# An antibody Fv against a Corynebacterium SMI1-KNR4 cell-wall protein

## The starting interface

The starting design was an antibody Fv modelled against an SMI1-KNR4 cell-wall protein from Corynebacterium. All structures and binding outcomes described here came from computation, and none was measured.

Target sequence: MINYEDFVGFDGSDFELGGLSPELLAEGFAFAPDWLPQDFKDFFLDYYSWTVNGTEILPPAPAVVWDNAQMHLFDNFREWYPDREDFYPIAKLNGASYLVFHRKSDGQVECGYYDFTDEAWYGGGPYESFEKWAYALLENKRD

Starting design: VH: EVQLQESGAELMKPGASVKISCKATGYTFTKYYMEWIKQRPGHSLEWIGEIDAGKGYAYYNEKVKGKVTFTADASSNTAYMQLSSLTSEDSAVYYCARSHGALDYWGQGTTLTVSS VL: DIELTQSPATLSVTPGDSVSLSCRASQSVIDALHWYQQKSHESPRLLIKYASQSASGIPSRFSGSGSGTDFTLSINSVETEDFGVYFCQQSLGSTVTFGGGTKLDIK

Predicted structure:
Amino acid sequence: MINYEDFVGFDGSDFELGGLSPELLAEGFAFAPDWLPQDFKDFFLDYYSWTVNGTEILPPAPAVVWDNAQMHLFDNFREWYPDREDFYPIAKLNGASYLVFHRKSDGQVECGYYDFTDEAWYGGGPYESFEKWAYALLENKRD
Amino acid sequence: EVQLQESGAELMKPGASVKISCKATGYTFTKYYMEWIKQRPGHSLEWIGEIDAGKGYAYYNEKVKGKVTFTADASSNTAYMQLSSLTSEDSAVYYCARSHGALDYWGQGTTLTVSS
Amino acid sequence: DIELTQSPATLSVTPGDSVSLSCRASQSVIDALHWYQQKSHESPRLLIKYASQSASGIPSRFSGSGSGTDFTLSINSVETEDFGVYFCQQSLGSTVTFGGGTKLDIK
Repeated sequence: MINYEDFVGFDGSDFELGGLSPELLAEGFAFAPDWLPQDFKDFFLDYYSWTVNGTEILPPAPAVVWDNAQMHLFDNFREWYPDREDFYPIAKLNGASYLVFHRKSDGQVECGYYDFTDEAWYGGGPYESFEKWAYALLENKRD
Repeated sequence: EVQLQESGAELMKPGASVKISCKATGYTFTKYYMEWIKQRPGHSLEWIGEIDAGKGYAYYNEKVKGKVTFTADASSNTAYMQLSSLTSEDSAVYYCARSHGALDYWGQGTTLTVSS
Repeated sequence: DIELTQSPATLSVTPGDSVSLSCRASQSVIDALHWYQQKSHESPRLLIKYASQSASGIPSRFSGSGSGTDFTLSINSVETEDFGVYFCQQSLGSTVTFGGGTKLDIK
């Protein structure tokens, strides 16, 4: 489980403490792929959002919620990459680069930075989970 | 061959608005982000922002929010940047560039001069 | 914003010399660091993407290395057409930033 206290002192990390009700969370995730990892869903029971390295990690939200950047991101991603249902965009970076979940053929889900123009991972990934990706950021900051 | 052709040099008065164009050829315009970059004399390159050429969603550097508006016209393969309320600080060369992981193709630059 | 600091600001060399240009990030950009060349009166040209990948058509004398916060552009045996300004750029965050540039001059 990701603990915000482990990221105290990491410049560029800001957790919005709190959490969504289980009902709102279930409504939002109904619009997202059903294979998204449980640790990602559980994250939003403790945090409304996480801003890290200039990007905001948000849960999916019901379609009736206005100005939901994650819904616009997901709809745009579906339009650009309609044949890539094996990916979920967690956050947009610059250009065609995203923080993503990727569902492998064996059903396991990996997480990391992916460039859709080059169709390649970067940033040390892929990682085996959302939590592993998150803590990998702490290992890189000492440089 | 990928080419980005920008509109010609502009001489403007303070307080006016200007619209710079960037016409793309040699690739599928709507599949790539277009980036906009400012270069003032004696200063480094400054990222202004980007636009999703297909959907028209724009993302701006916080420093220029409210100053700049991006649009894109898929029928003419042209991206636009409008600068408003011009001041002498807006005098610079403005580049469009295609995003492909990095900025792999650049326009020739549009020189904007704002003088009273 | 992620700040990129390039050094030296100016580097004076004779054609045939080998040089290294430094770019340091204020926080890790992992490998999302790119290098550009800008010759006098020209637009920038992409040289290296993702720290070490050569862009199409770039001479083999240009190479990049590094990860995290410390990056280097190397030019083996500088040629007269290489003089100009070199910029690094990061793309890890949603806000793109550039370094201040290193000017490569004739000695």

Numbering runs sequentially along each chain and follows no antibody scheme. Binder residues are marked VH or VL, and unmarked residues belong to the target.

Both chains met at the target's K92–G95 stretch. VH E50 formed a salt bridge with K92 and hydrogen bonds to N94 and the G95 backbone. VH E35 also bonded to N94, while VH Y33, VH Y59, VL S91 and VL V96 packed around the stretch. On one side, CDR-H2 reached the helix carrying N76, E79 and W80. On the other, CDR-L1 and CDR-L2 covered Y113, D115, Y122 and G123, and framework residue VL K49 paired with D118.

Each candidate was compared with the reference, meaning the best design up to that point.

## The VL loops and CDR-H3

The VL A32->F substitution was predicted to enhance affinity for the target. This CDR-L1 alanine had only grazed Y122, whereas phenylalanine packed against L93, Y113 and Y122. The ring probably filled a hydrophobic, aromatic patch that a methyl group left exposed. VH Y33 also gained contact with W80, and the candidate became the reference.

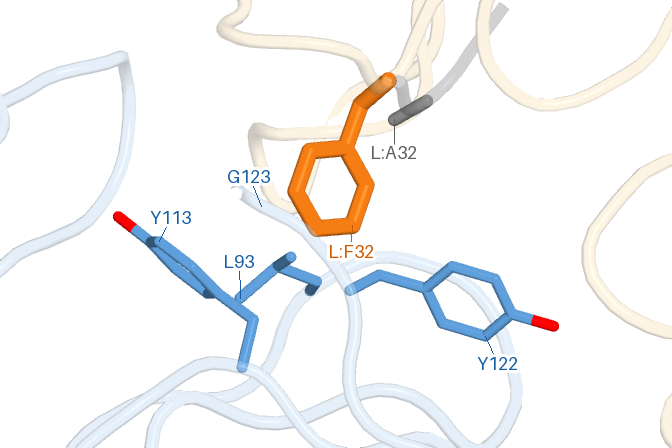
VL A32->F beside target L93, Y113, Y122 and G123, with the old side chain gray, the new one orange and target residues blue. Here and below, any dashes link polar atoms that lie close in one sampled model; the text goes by what most predictions agree on, which may be fewer bonds.

Predicted affinity after VL S28->N was essentially unchanged. The CDR-L1 serine had brushed N53 and N140. Asparagine packed on F10, bonded to the L137 backbone and used its own backbone to bond to N53, while VH K55 picked up W80. The new hydrogen bonds may simply have replaced bonds to water, and the substitution was not kept.

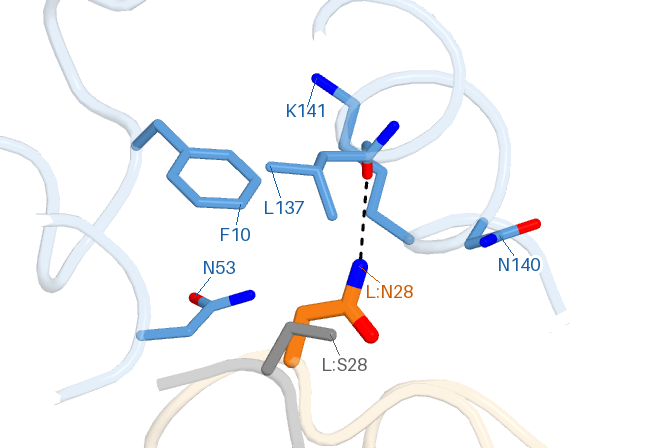
VL S28->N with target F10, N53, L137, N140 and K141.

What VL G93->S produced, in the model, was tighter binding. Glycine at this CDR-L3 position had skimmed N53 and G54, and serine added only a faint touch on N94, so the contacts do not explain the gain. Replacing a flexible glycine may have steadied the loop. Serine was carried forward alongside VL F32.

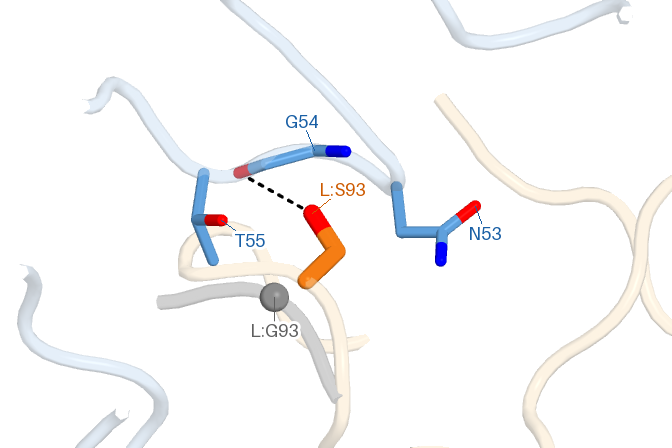
VL G93->S near target N53, G54 and T55.

When VH G101->E was applied, binding was expected to stay about the same. The CDR-H3 glycine had lain loosely beside D115 and T117. Glutamate bonded to Y122 and packed on D118, and VL F32 gained contact with G123. However, the new carboxylate sat near the like charge of D118, and repulsion plausibly cancelled any benefit. Glycine was retained.

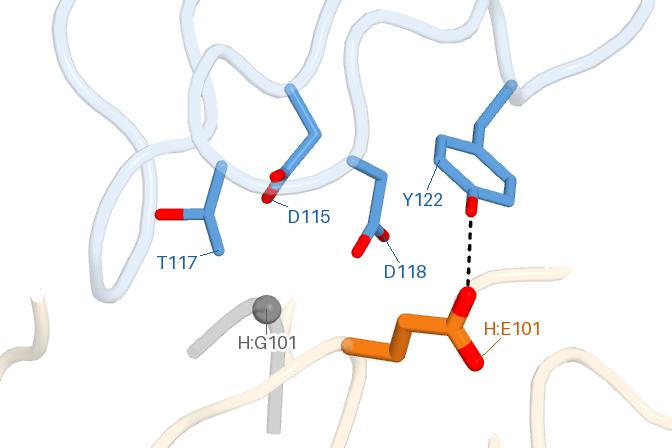
VH G101->E among target D115, T117, D118 and Y122.

## The K92–G95 stretch and its VL flank

The VH E50->D substitution was predicted to reduce affinity. Aspartate at this CDR-H2 position kept the hydrogen bond to N94 but lost both the salt bridge with K92 and the bond to the G95 backbone. With the same charge on a side chain one methylene shorter, it apparently could not span the site. The reference kept glutamate.

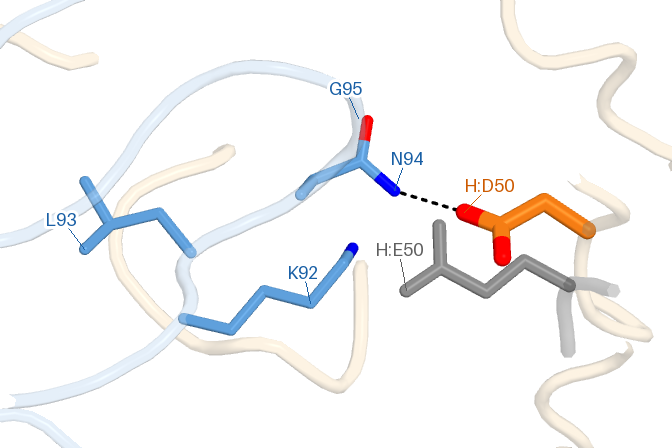
VH E50->D facing target K92, L93, N94 and G95.

Modelled affinity after VL F32->L was lower. Where phenylalanine had packed on L93, Y113 and Y122, leucine made only glancing contact with L93, Y122 and G123. VL L92 also lost its packing on L93, and a new bond from VL S93 to the N53 backbone did not compensate. Hydrophobicity alone seemed insufficient without the broad, flat ring, and phenylalanine stayed.

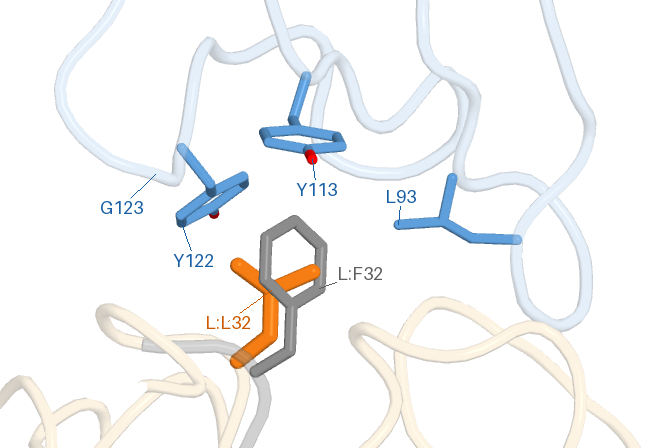
VL F32->L beside target L93, Y113, Y122 and G123.

What VL S93->T gave was much the same predicted binding. Threonine packed on N53, where serine had only brushed N53, G54 and N94. This fitted the idea that either small residue could steady the loop, with little to gain from an extra methyl group. Serine remained in the reference.

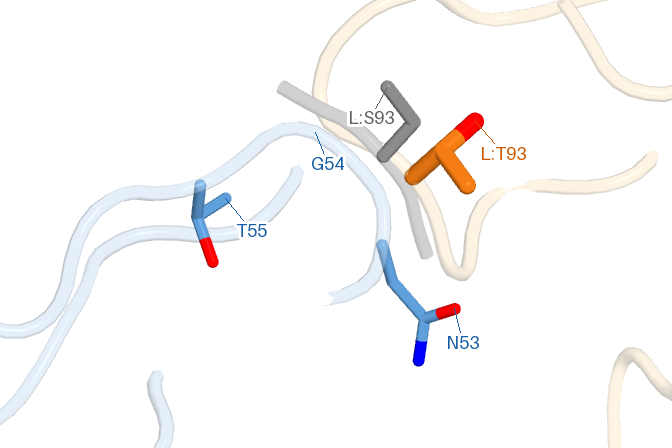
VL S93->T near target N53, G54 and T55.

With VL F32->S applied, binding was expected to weaken greatly. Serine still packed on Y122 but gave up L93 and Y113, and VL L92 again lost contact with L93. A small polar side chain presumably left the hydrophobic patch uncovered, a poorer match even than leucine. The candidate was set aside.

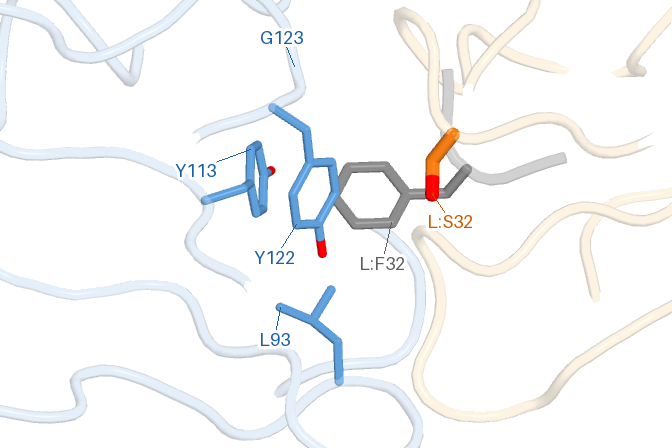
VL F32->S beside target L93, Y113, Y122 and G123.

## CDR-H1, CDR-L1 and the W80 helix

The VH Y33->W substitution enhanced predicted affinity. In the reference, this CDR-H1 tyrosine had packed on W80, K92 and G95. Tryptophan held on to K92 and G95 and reached A96, though it lacked the W80 contact in this candidate. The wider indole probably covered more of the G95–A96 loop, whose minimal side chains let a ring approach the backbone. This became the new reference.

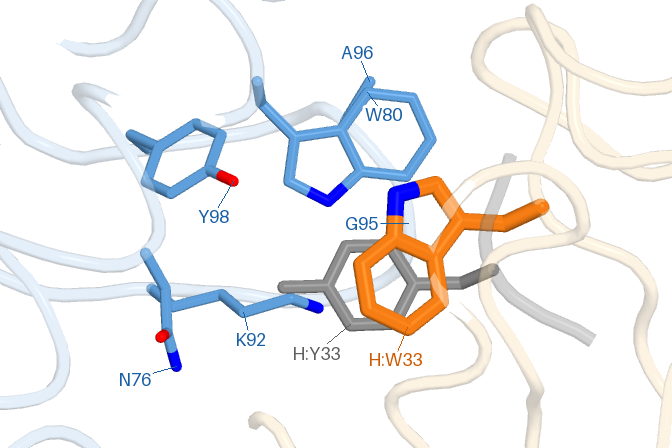
VH Y33->W with target N76, W80, K92, G95, A96 and Y98.

Computed affinity after VL I30->L was about level with the reference. Both isomers packed on Y113 and G123, with leucine touching L137 in place of N140, and VL S94 gained a bond to the G54 backbone. This CDR-L1 position appeared to accept either aliphatic shape, and isoleucine was kept.

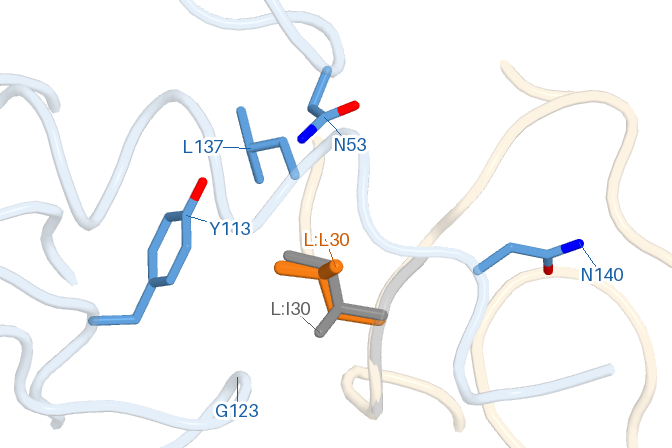
VL I30->L among target N53, Y113, G123, L137 and N140.

What VH D52->Q yielded was tighter predicted binding. The CDR-H2 aspartate had both packed on W80 and hydrogen-bonded to it, while glutamine kept only the packing. VL S94 gained its bond to the G54 backbone, but that bond had accompanied VL I30->L without benefit. The contacts therefore leave the gain unexplained, although a neutral amide may be easier than a carboxylate to bury against a helix that also carries acidic E79. Glutamine joined the reference.

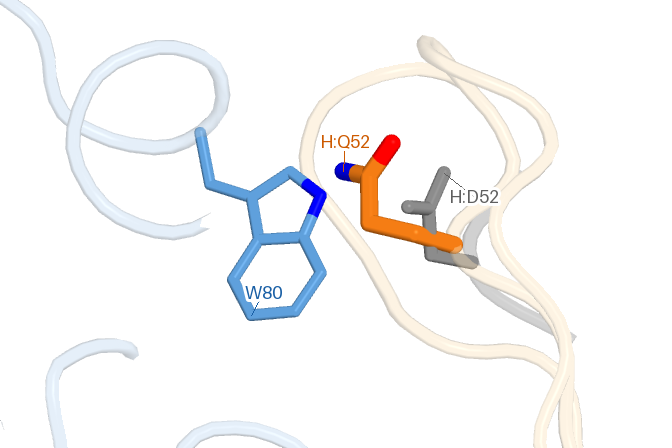
VH D52->Q against target W80.

When VH K55->Y was introduced, the modelled hold on the target stayed much as it was. Lysine at this CDR-H2 position had packed on E79 and W80. Tyrosine did likewise and added a bond to the E79 backbone, perhaps at the cost of some attraction between lysine and the acidic helix surface. It was not adopted.

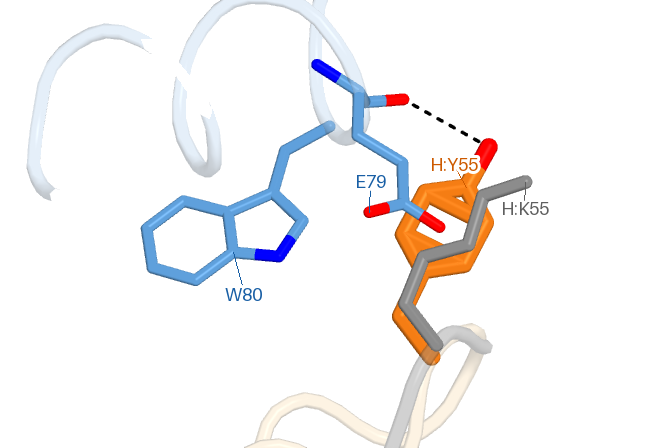
VH K55->Y beside target E79 and W80.

The VH K55->W substitution was predicted to be neutral for affinity. Tryptophan kept lysine's packing on E79 and W80 and also bonded to the E79 backbone, but VH Q52 and VH Y59 both lost contact with W80. The large ring seemed to redistribute packing without adding to it. Neither aromatic residue had offered an advantage, so lysine stayed.

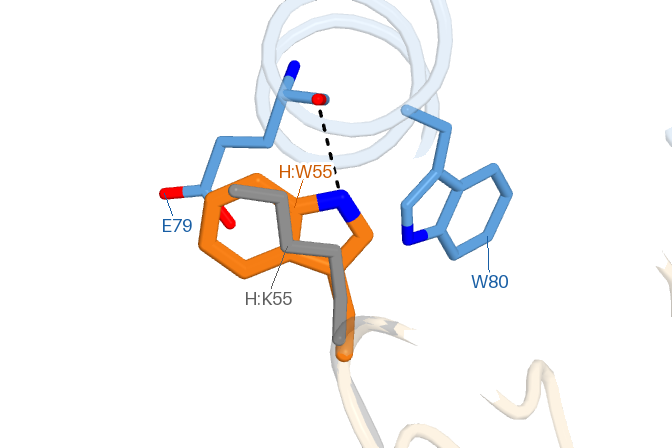
VH K55->W beside target E79 and W80.

## Around target N94

Predicted affinity after VL S91->D showed no real change. The CDR-L3 serine had lightly touched L93 and N94, and aspartate packed more firmly on N94. It found no salt bridge or hydrogen bond with the target, so the cost of burying its charge may have offset the closer fit. Serine was retained.

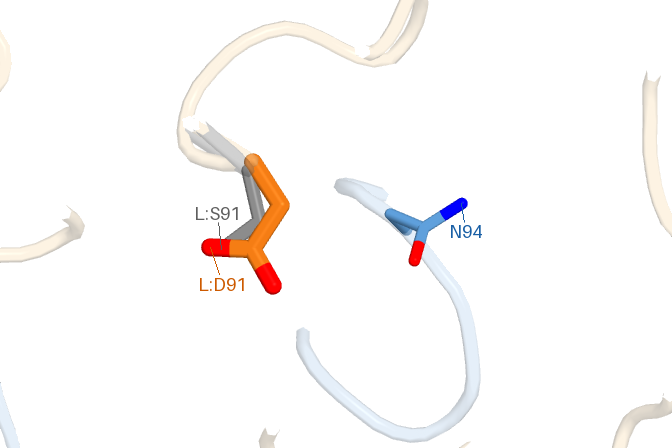
VL S91->D next to target N94.

What VH E35->V left, in the model, was largely unaltered binding. The CDR-H1 glutamate had bonded to N94, whereas valine made no lasting target contact. VH E50 also went from bonding with N94 to packing on it, but the backbones of VL S91 and VL S93 formed new hydrogen bonds to that residue. N94 had apparently exchanged partners at little cost, and the reference stood.

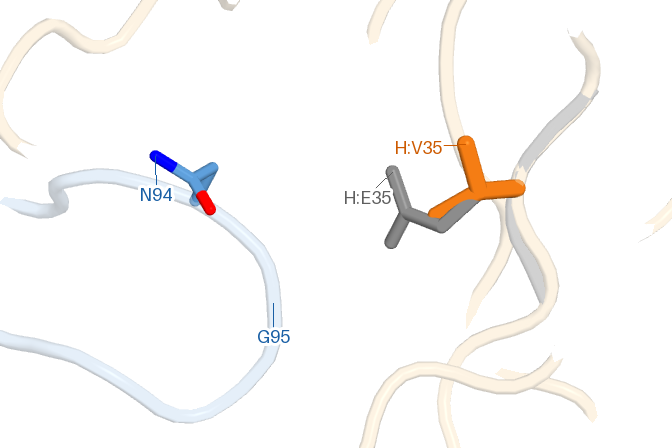
VH E35->V near target N94 and G95.

## The whole interface

The best design combined VL A32->F, VL G93->S, VH Y33->W and VH D52->Q. It was predicted to bind far better than the starting design, and its interface was modelled with confidence. In that model, VH W33 also packed on W80 and bonded to the G95 backbone.

Final design: VH: EVQLQESGAELMKPGASVKISCKATGYTFTKYWMEWIKQRPGHSLEWIGEIQAGKGYAYYNEKVKGKVTFTADASSNTAYMQLSSLTSEDSAVYYCARSHGALDYWGQGTTLTVSS VL: DIELTQSPATLSVTPGDSVSLSCRASQSVIDFLHWYQQKSHESPRLLIKYASQSASGIPSRFSGSGSGTDFTLSINSVETEDFGVYFCQQSLSSTVTFGGGTKLDIK

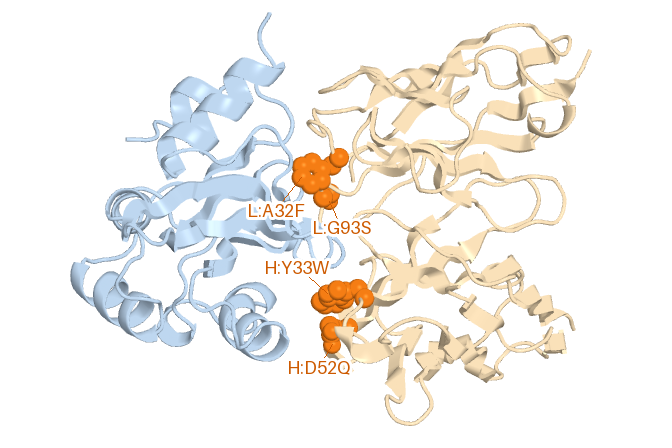
The final complex, with the target pale blue, the binder pale orange and side chains that differ from the start shown as orange spheres.

## What the target wants from a binder

The predictions favored large aromatic side chains on either side of the target's K92–G95 stretch: phenylalanine at VL 32 against L93, Y113 and Y122, and tryptophan at VH 33 over K92, G95 and A96. They also favored glutamate at VH 50, long enough to link K92, N94 and the G95 backbone. Neutral glutamine was preferred to aspartate at VH 52 beside W80, and a small residue such as serine or threonine suited VL 93, where glycine had done less well.

The predictions argued against shortening VH 50 or replacing the VL 32 ring with leucine or, above all, serine. They showed no reward for acids at VH 101 or VL 91, aromatics at VH 55 or extra hydrogen bonds from VL 28, and they tolerated leucine at VL 30 and valine at VH 35. Overall, the models favored covering the target's hydrophobic and backbone surfaces while preserving the salt bridge to K92.